Scientist: The surface this nanobody covers is mostly helical, with a little strand and loop, and belongs to a Mor transcription activator domain-containing protein.

The target sequence is: MSEQLSHDLIALLGDGAFIALVEAFGGTRVYIPVTPDADHEIAAAIGTDMAHRLGQRYAPAVLRIPLARAFRARHYRAKGLSNAQIARALGITESGVDKLFARMDDKPVKGSAQLSLDI

The starting nanobody is: ELQLVESGGGLVQAGGSLTVSCAASGRSVSAFSMGWSRQAPGKERELVAGIALADYIHYADTVKGRFTISRDNAKNTLYLQMNSLKPEDTAMYYCAARDDGTGAPGPLYWGQGTQVTVSG

This is the structural model for those sequences.
């Protein structure tokens, strides 16, 4: 299931690198080579350390990279992005962003920009 | 169509500092993942640093702790601050960008490069 792959990838890569992978390749199939070099498209997106982790775990394989829209929306909101910015990043409408947040059990607080303003 | 122009390269003494810039036009840098690569004569091009759409940052091991990538959306410019420079850092430095908003890997845009030369 794509949800299980998302959880596995988050555990393997961490939030930041996982989101960068999904931003570059979400919804596409990506070949994971046994020995990704520094020029490989995965390393360009997430760095050689994280690309090596993918290779060690999955190679050789083709992975369908999840879209992880709910996880990404939560992350972007926590970083202070507006609904318009989130919609653009996810490739959906602003009403689609509203629906994603409405379905969440635990809605994010608009992020580090709010904390800065509180100071 | 995105265009990338690097600047700020030059000759610098070992141990010194230098900032290279990548001015973007045609599109906003905020819509792209971006990075710096470098190539010395007779060597393969290597990734130096990258910054993802949501600002995840990564560095090559050879520059970690010495170089800092950053992006200024208001000036539509990507930067690479290089400190504690070594002769081994001598290379042509290239800015690159990829449009990550299309679902499939988008086209990769390259600048023409700026030369950084570190003398001992």
């Amino acid at each position: 299931m794509s949800e299980q792959l998302s959880h596995d990838l988050i555990a393997l890569l961490g939030d930041g690198a996982f989101i960068a992978l999904v931003e570059a390749f979400g919804g596409t199939r990506v070949y994971i080579p046994v020995t990704p070099d520094a020029d490989h498209e995965i390393a360009a997106a997430i760095g050689t350390d994280m690309a090596h982790r993918l290779g060690q775990r999955y190679a050789p394989a083709v992975l369908r990279i999840p879209l992880a829209r709910a996880f990404r929306a939560r992350h972007y909101r926590a970083k202070g992005l507006s609904n318009a910015q989130i919609a653009r990043a996810l490739g959906i409408t602003e009403s689609g962003v509203d629906k994603l947040f409405a379905r969440m059990d635990d809605k994010p607080v608009k992020g580090s920009a709010q904390l800065s303003l509180d100071i | 169509e995105l265009q990338l122009v690097e600047s700020g390269g030059g000759l610098v003494q070992a141990g010194g500092s230098l900032t290279v810039s990548c001015a973007a036009s045609g599109r906003s840098v905020s819509a792209f993942s971006m990075g710096w690569s470098r190539q010395a004569p007779g060597k393969e091009r290597e990734l130096v640093a990258g910054i993802a759409l949501a600002d995840y940052i990564h560095y090559a091991d050879t520059v970690k702790g010495r170089f800092t990538i950053s992006r200024d959306n208001a000036k539509n410019t990507l930067y690479l601050q290089m400190n504690s420079l070594k002769p081994e850092d001598t290379a042509m430095y290239y800015c690159a960008a990829r449009d990550d908003g299309t679902g499939a890997p988008g086209p990769l845009y390259w600048g023409q490069g700026t030369q950084v030369t570190v003398s001992g």

How do the two meet?

Colleague: Largely through the binder's CDR2 and CDR3 loops. Numbering is sequential along each chain and follows no antibody scheme. Every structure and every effect on binding here comes from computation, and none from measurement. Each variant is compared with the parent sequence, the best design up to that point.

Scientist: What happens with lysine in place of Leu53, in CDR2?

Colleague: Predicted affinity falls sharply. The leucine rests against target Glu23 and makes a backbone hydrogen bond to it. A positive charge might seem a natural partner for that glutamate, but the variant has no reliable bound structure, so contacts cannot explain the loss. Leucine stays.

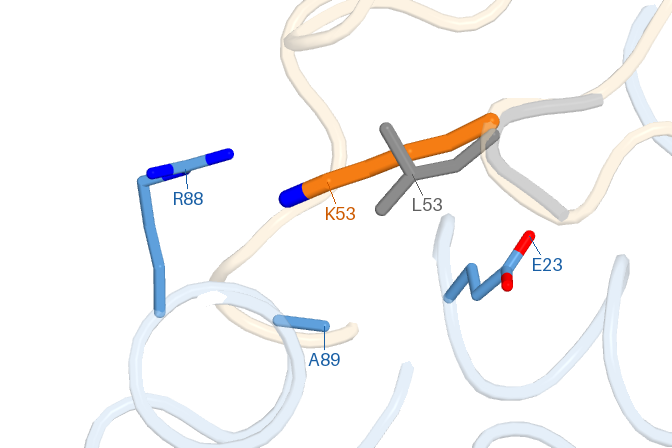
Lysine in place of Leu53, laid onto the parent's pose near target Glu23, Arg88 and Ala89, with the old side chain gray, the new one orange and target residues blue. These views use one predicted model apiece and draw its polar contacts as dashes; only those that persist from model to model count as bonds in the text.

Scientist: And valine in place of Asp100, in CDR3?

Colleague: Predicted affinity rises, and Val100 enters the parent sequence. Aspartate lies against target Glu23 and Ala24, while valine keeps the Glu23 contact. A nonpolar side chain probably sits more comfortably beside that glutamate than another acid does. Elsewhere, binder Leu53 gains contact with target Tyr76 and Leu81, though binder Ala54 loses a backbone hydrogen bond to Glu23.

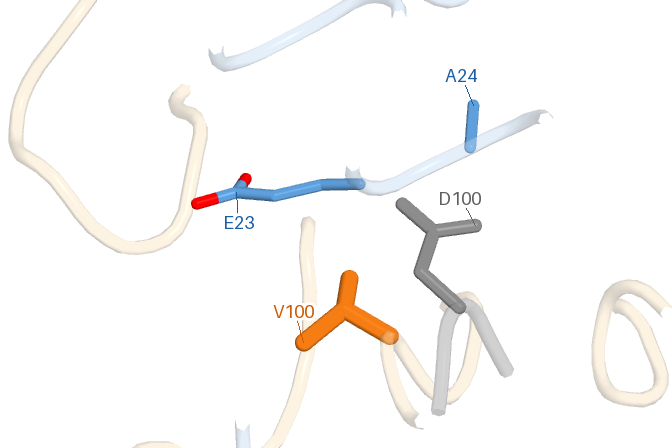
Valine in place of Asp100, with target Glu23 and Ala24.

Scientist: What does threonine in place of Leu53 do?

Colleague: It is predicted to diminish binding. Threonine keeps the backbone hydrogen bond to target Glu23 and adds another hydrogen bond, but gives up leucine's contacts with target Tyr76 and Leu81. That hydrophobic packing seems worth more than the extra bond.

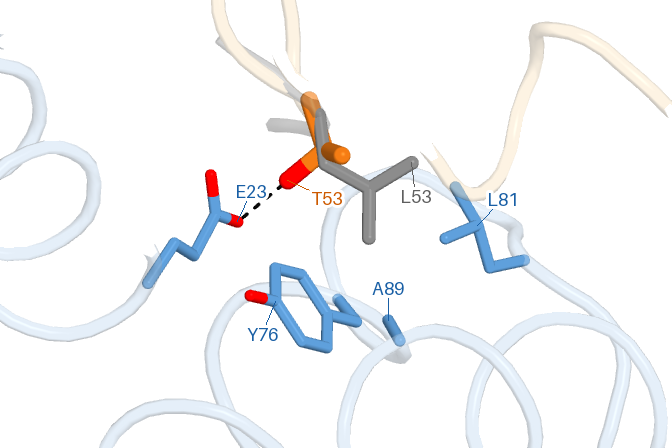
Threonine in place of Leu53, with target Glu23, Tyr76, Leu81 and Ala89.

Scientist: Next door in CDR2, how does asparagine in place of Ala54 fare?

Colleague: Predicted affinity falls a long way. Alanine tucks against target Ile19 and Tyr76, where a larger, polar group may not fit. That is only an inference, since the variant cannot be placed on the target with confidence.

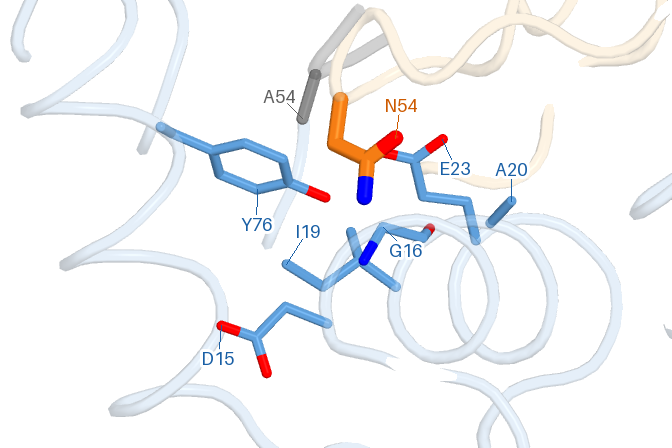
Asparagine in place of Ala54, laid onto the parent's pose near target Ile19, Glu23 and Tyr76.

Scientist: What about aspartate in place of Leu53?

Colleague: This mutation is predicted to diminish binding greatly, and no dependable binding arrangement emerges. Aspartate would bring a negative charge toward target Glu23 and remove the hydrocarbon that meets target Tyr76 and Leu81. Either could contribute.

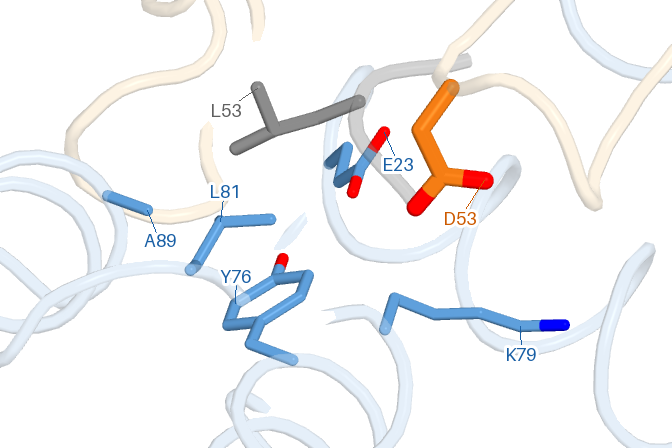
Aspartate in place of Leu53, laid onto the parent's pose near target Glu23, Tyr76 and Leu81.

Scientist: Suppose CDR2 has tryptophan in place of Tyr56.

Colleague: Then predicted affinity falls. Both rings cover target Gly16, Ala17 and Ala20 and hydrogen bond to the backbone of target Ile46. Tyrosine also presses against Ile46, whereas tryptophan meets target Met50 instead, and binder Leu53 loses touch with target Leu81. The smaller ring appears to fit this spot more closely.

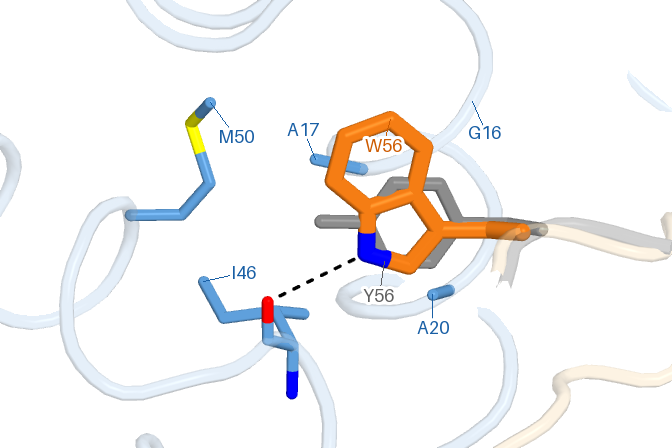
Tryptophan in place of Tyr56, with target Gly16, Ala17, Ala20, Ile46 and Met50.

Scientist: And arginine in place of Ala52, in the same loop?

Colleague: Predicted affinity falls steeply. The binder's alanine sits directly against target Ala20, a meeting of two small side chains that probably leaves no room for a long, charged one. Where the variant would sit is uncertain.

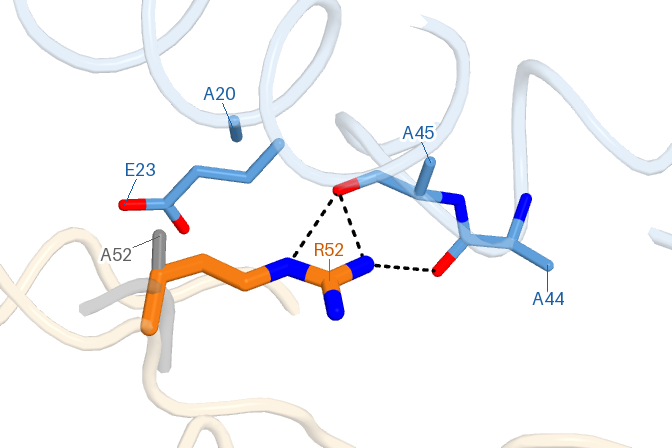
Arginine in place of Ala52, with target Ala20, Glu23, Ala44 and Ala45.

Scientist: Over in CDR1, what comes of tyrosine in place of Arg27?

Colleague: Predicted affinity is about the same, so arginine stays. It lies near target Arg88, a like charge, while tyrosine finds no consistent partner. Any relief from repulsion may be small, or offset as binder Thr102 loses its packing against target Leu67 and Leu90.

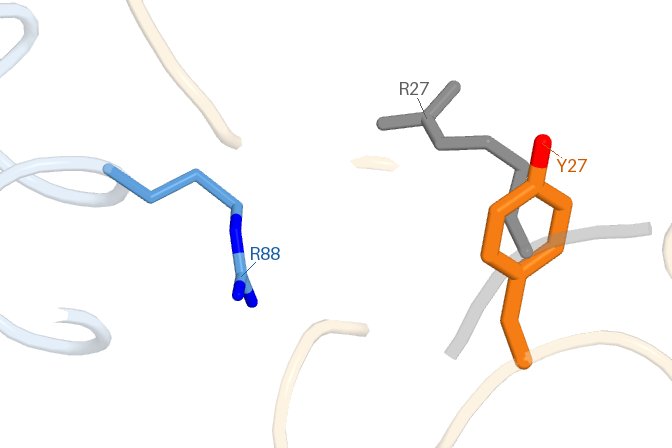
Tyrosine in place of Arg27, with target Arg88.

Scientist: How about glutamate in place of Thr102, in CDR3?

Colleague: Predicted binding hardly changes. Threonine touches target Leu67 and Leu90, and hydrogen bonds to target Arg69 and the Leu90 backbone. Glutamate keeps Leu67 and forms a salt bridge with Arg69, but lets go of Leu90. It looks like an even trade, and the parent sequence keeps threonine.

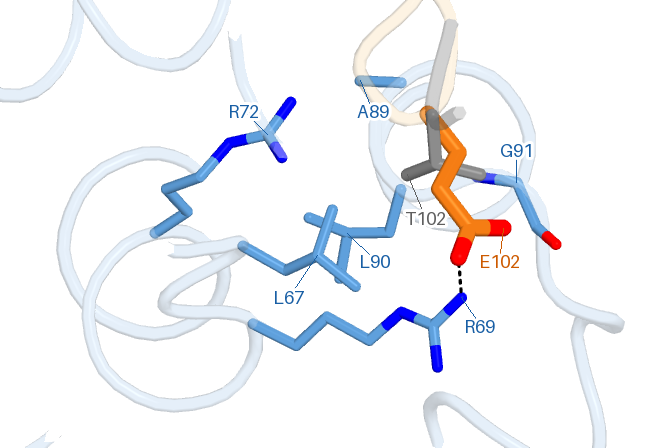
Glutamate in place of Thr102, with target Leu67, Arg69 and Leu90.

Scientist: What does tryptophan in place of Leu53 give?

Colleague: A fall in predicted affinity. The ring reaches target Glu23, Tyr76, Leu81 and Ala89, but the backbone hydrogen bond to Glu23 is gone. Binder Leu47 also parts from target Ala44, and binder Thr102 from target Leu67. The added bulk may shift how the nanobody sits, so hydrophobic character alone seems insufficient here.

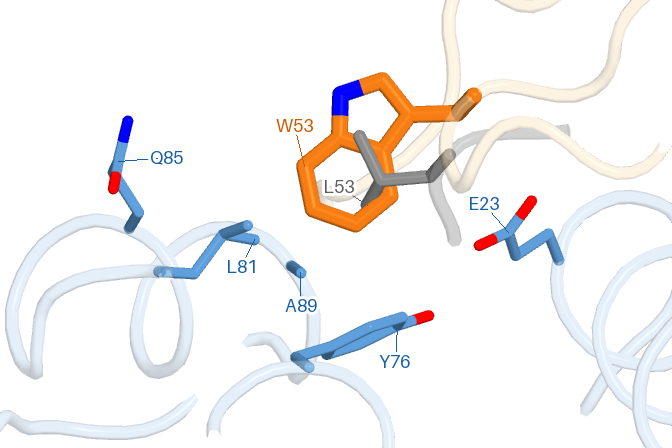
Tryptophan in place of Leu53, with target Glu23, Tyr76, Leu81 and Ala89.

Scientist: And aspartate in place of His58, in CDR2?

Colleague: It is predicted to diminish binding severely, leaving no trustworthy model of the complex. Histidine lies along target Ala45, Ile46 and Gly47. A short acid probably cannot cover that stretch as a ring does, and would be a poor partner for its backbone carbonyls.

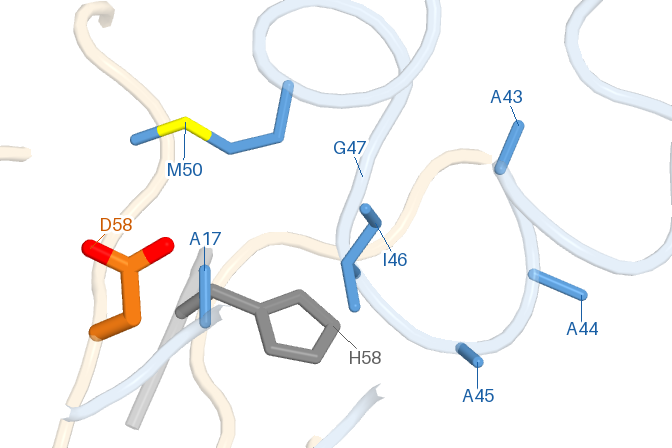
Aspartate in place of His58, with target Ala44, Ala45, Ile46 and Gly47.

Scientist: What happens with arginine in place of Pro105, in CDR3?

Colleague: That is predicted to boost binding, and Arg105 joins Val100 in the parent sequence. Neither proline nor arginine holds a steady target contact in this comparison, so direct contacts don't explain the gain. Binder Ala54 recovers its backbone hydrogen bond to target Glu23, while binder Thr102 loses packing against target Leu67 and Leu90. Removing proline's constraint may let the loop settle differently.

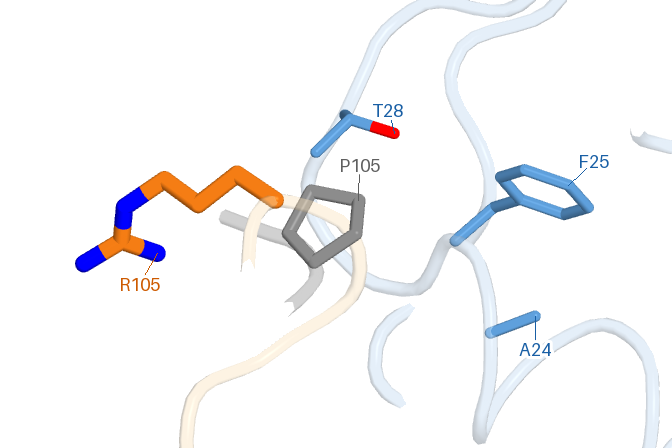
Arginine in place of Pro105, with target Ala24, Phe25 and Thr28.

Scientist: How does lysine in place of Val100 compare?

Colleague: Predicted affinity falls far below that of the parent sequence. Valine nestles against target Glu23 and Ala89, while the lysine variant has no well-defined bound position. Opposing the glutamate's charge is apparently not enough, perhaps because the space suits something compact and nonpolar.

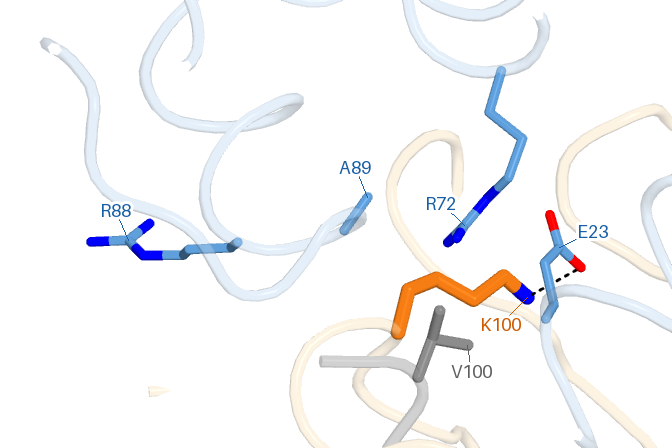
Lysine in place of Val100, with target Glu23, Arg72, Arg88 and Ala89.

Scientist: What about tyrosine in place of His58?

Colleague: Predicted affinity falls. In the current parent sequence, histidine hydrogen bonds to the backbone of target Ala44, Ala45 and Gly47. Tyrosine still covers this stretch but loses the Gly47 bond, and binder Ala54 loses its bond to target Glu23. Histidine's size and ring nitrogens seem better matched to this backbone.

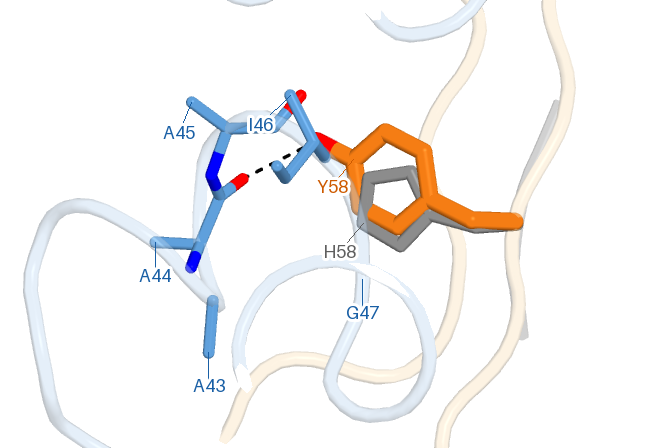
Tyrosine in place of His58, with target Ala44, Ala45, Ile46 and Gly47.

Scientist: And phenylalanine in place of Ala104, in CDR3?

Colleague: The mutation is predicted to diminish binding. Alanine sits against target Phe25, whereas phenylalanine only grazes target Gly26 and Thr28. The backbone bond from binder Ala54 to target Glu23 also disappears. The large ring presumably cannot use the space that the methyl group fills.

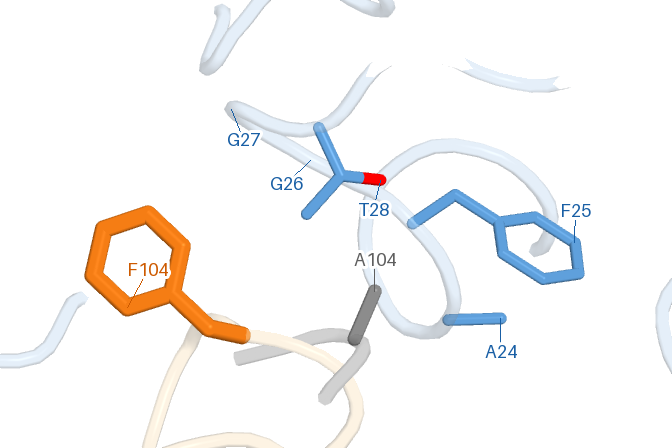
Phenylalanine in place of Ala104, with target Phe25, Gly26 and Thr28.

Scientist: What is the effect of asparagine in place of Val100?

Colleague: Predicted affinity falls. Asparagine merely brushes target Glu23 and Ala89, where valine packs. Binder Asp61 gains a hydrogen bond to target Thr48, but binder Ala54 loses its bond to Glu23. With acidic, basic and neutral polar residues all trailing valine, nonpolar packing is the likeliest advantage.

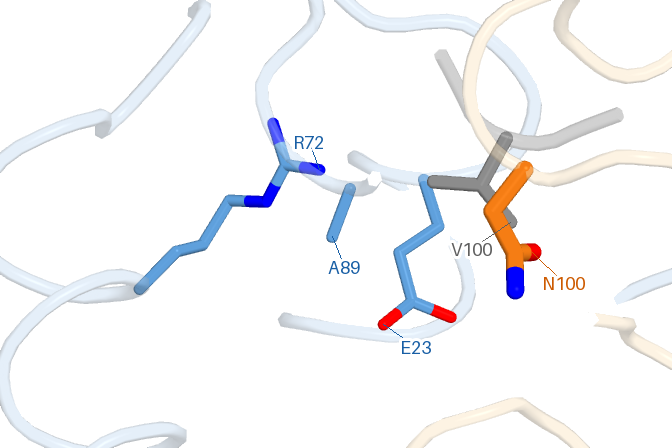
Asparagine in place of Val100, with target Glu23, Arg72 and Ala89.

Scientist: Back in CDR2, how does proline in place of Asp55 do?

Colleague: Predicted affinity holds roughly level, so aspartate remains. It has no lasting target contact, while proline touches target Lys79, and binder Arg105 gains hydrogen bonds to target Ala24 and Thr28. The contacts don't explain why these additions bring no clear benefit.

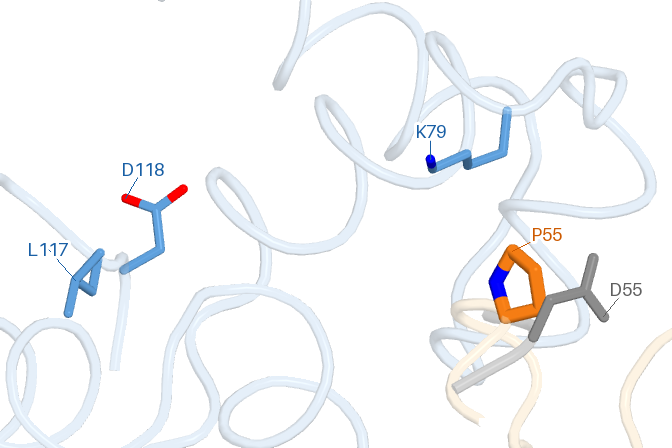
Proline in place of Asp55, with target Lys79, Leu117 and Asp118.

Scientist: And aspartate in place of Ala54?

Colleague: Predicted affinity falls heavily. Aspartate still touches target Ile19, but loses alanine's backbone hydrogen bond to target Glu23 and puts a negative charge beside it. Repulsion probably contributes, though neutral asparagine also fares very badly, which suggests that size or polarity matters as well.

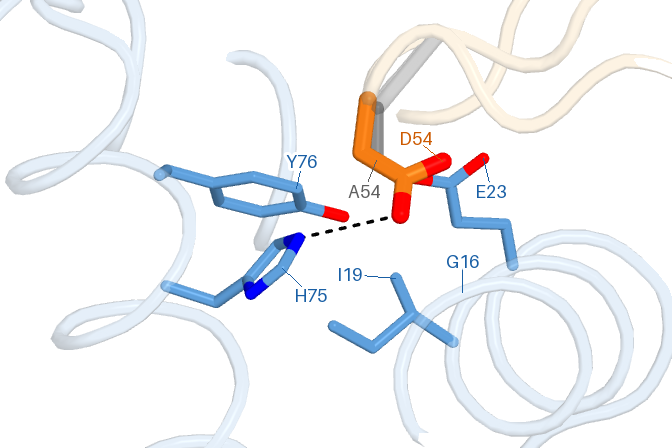
Aspartate in place of Ala54, with target Ile19, Glu23 and Tyr76.

Scientist: What about glutamate in place of Gly101, in CDR3?

Colleague: It is predicted to boost binding, and Glu101 is kept. Glycine only skims target Arg88, Ala89 and Gly91. Glutamate settles against Gly91, and binder Arg105 now rests on target Thr28. No salt bridge appears, so added packing is a more plausible reason than charge pairing.

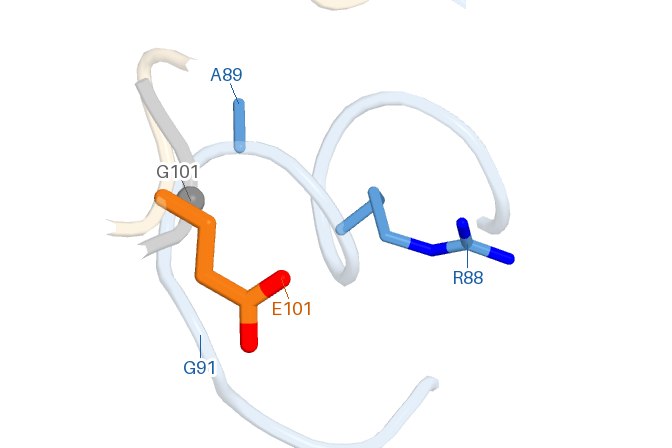
Glutamate in place of Gly101, with target Arg88, Ala89 and Gly91.

Scientist: Which design ranks highest overall?

Colleague: The one combining valine in place of Asp100, glutamate in place of Gly101 and arginine in place of Pro105. Its predicted affinity is far above the starting nanobody's, and its interface is modelled with confidence.

Its sequence is: ELQLVESGGGLVQAGGSLTVSCAASGRSVSAFSMGWSRQAPGKERELVAGIALADYIHYADTVKGRFTISRDNAKNTLYLQMNSLKPEDTAMYYCAARDVETGARGPLYWGQGTQVTVSG

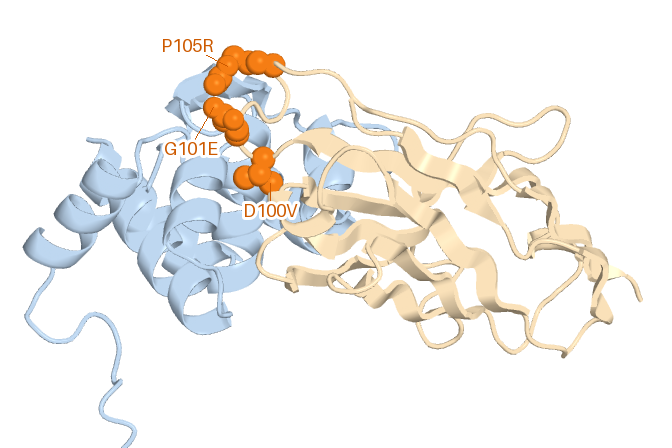
The whole final complex, with the target pale blue, the binder pale orange and the side chains that differ from the start as orange spheres.

Scientist: So what does this target want from a binder?

Colleague: The predictions favor a closely fitted CDR2. That means small side chains at binder positions 52 and 54, and leucine at 53 against target Tyr76 and Leu81, with the backbone of 53 and 54 hydrogen bonding to target Glu23. Binder Tyr56 and His58 combine ring packing with hydrogen bonds to the target backbone between Ala44 and Gly47, and larger rings do less well at both.

In CDR3, they favor compact, nonpolar valine at 100, alanine at 104 against target Phe25, glutamate over glycine at 101, and arginine over proline at 105. Binder positions 27, 55 and 102 each tolerate the one alternative tried.

The mutations to avoid most, going by predicted affinity, put a charged side chain at binder position 52, 53, 54, 58 or 100, or asparagine at 54. Even around the acidic target Glu23, the predictions favor backbone hydrogen bonds and modestly sized nonpolar side chains over an added lysine.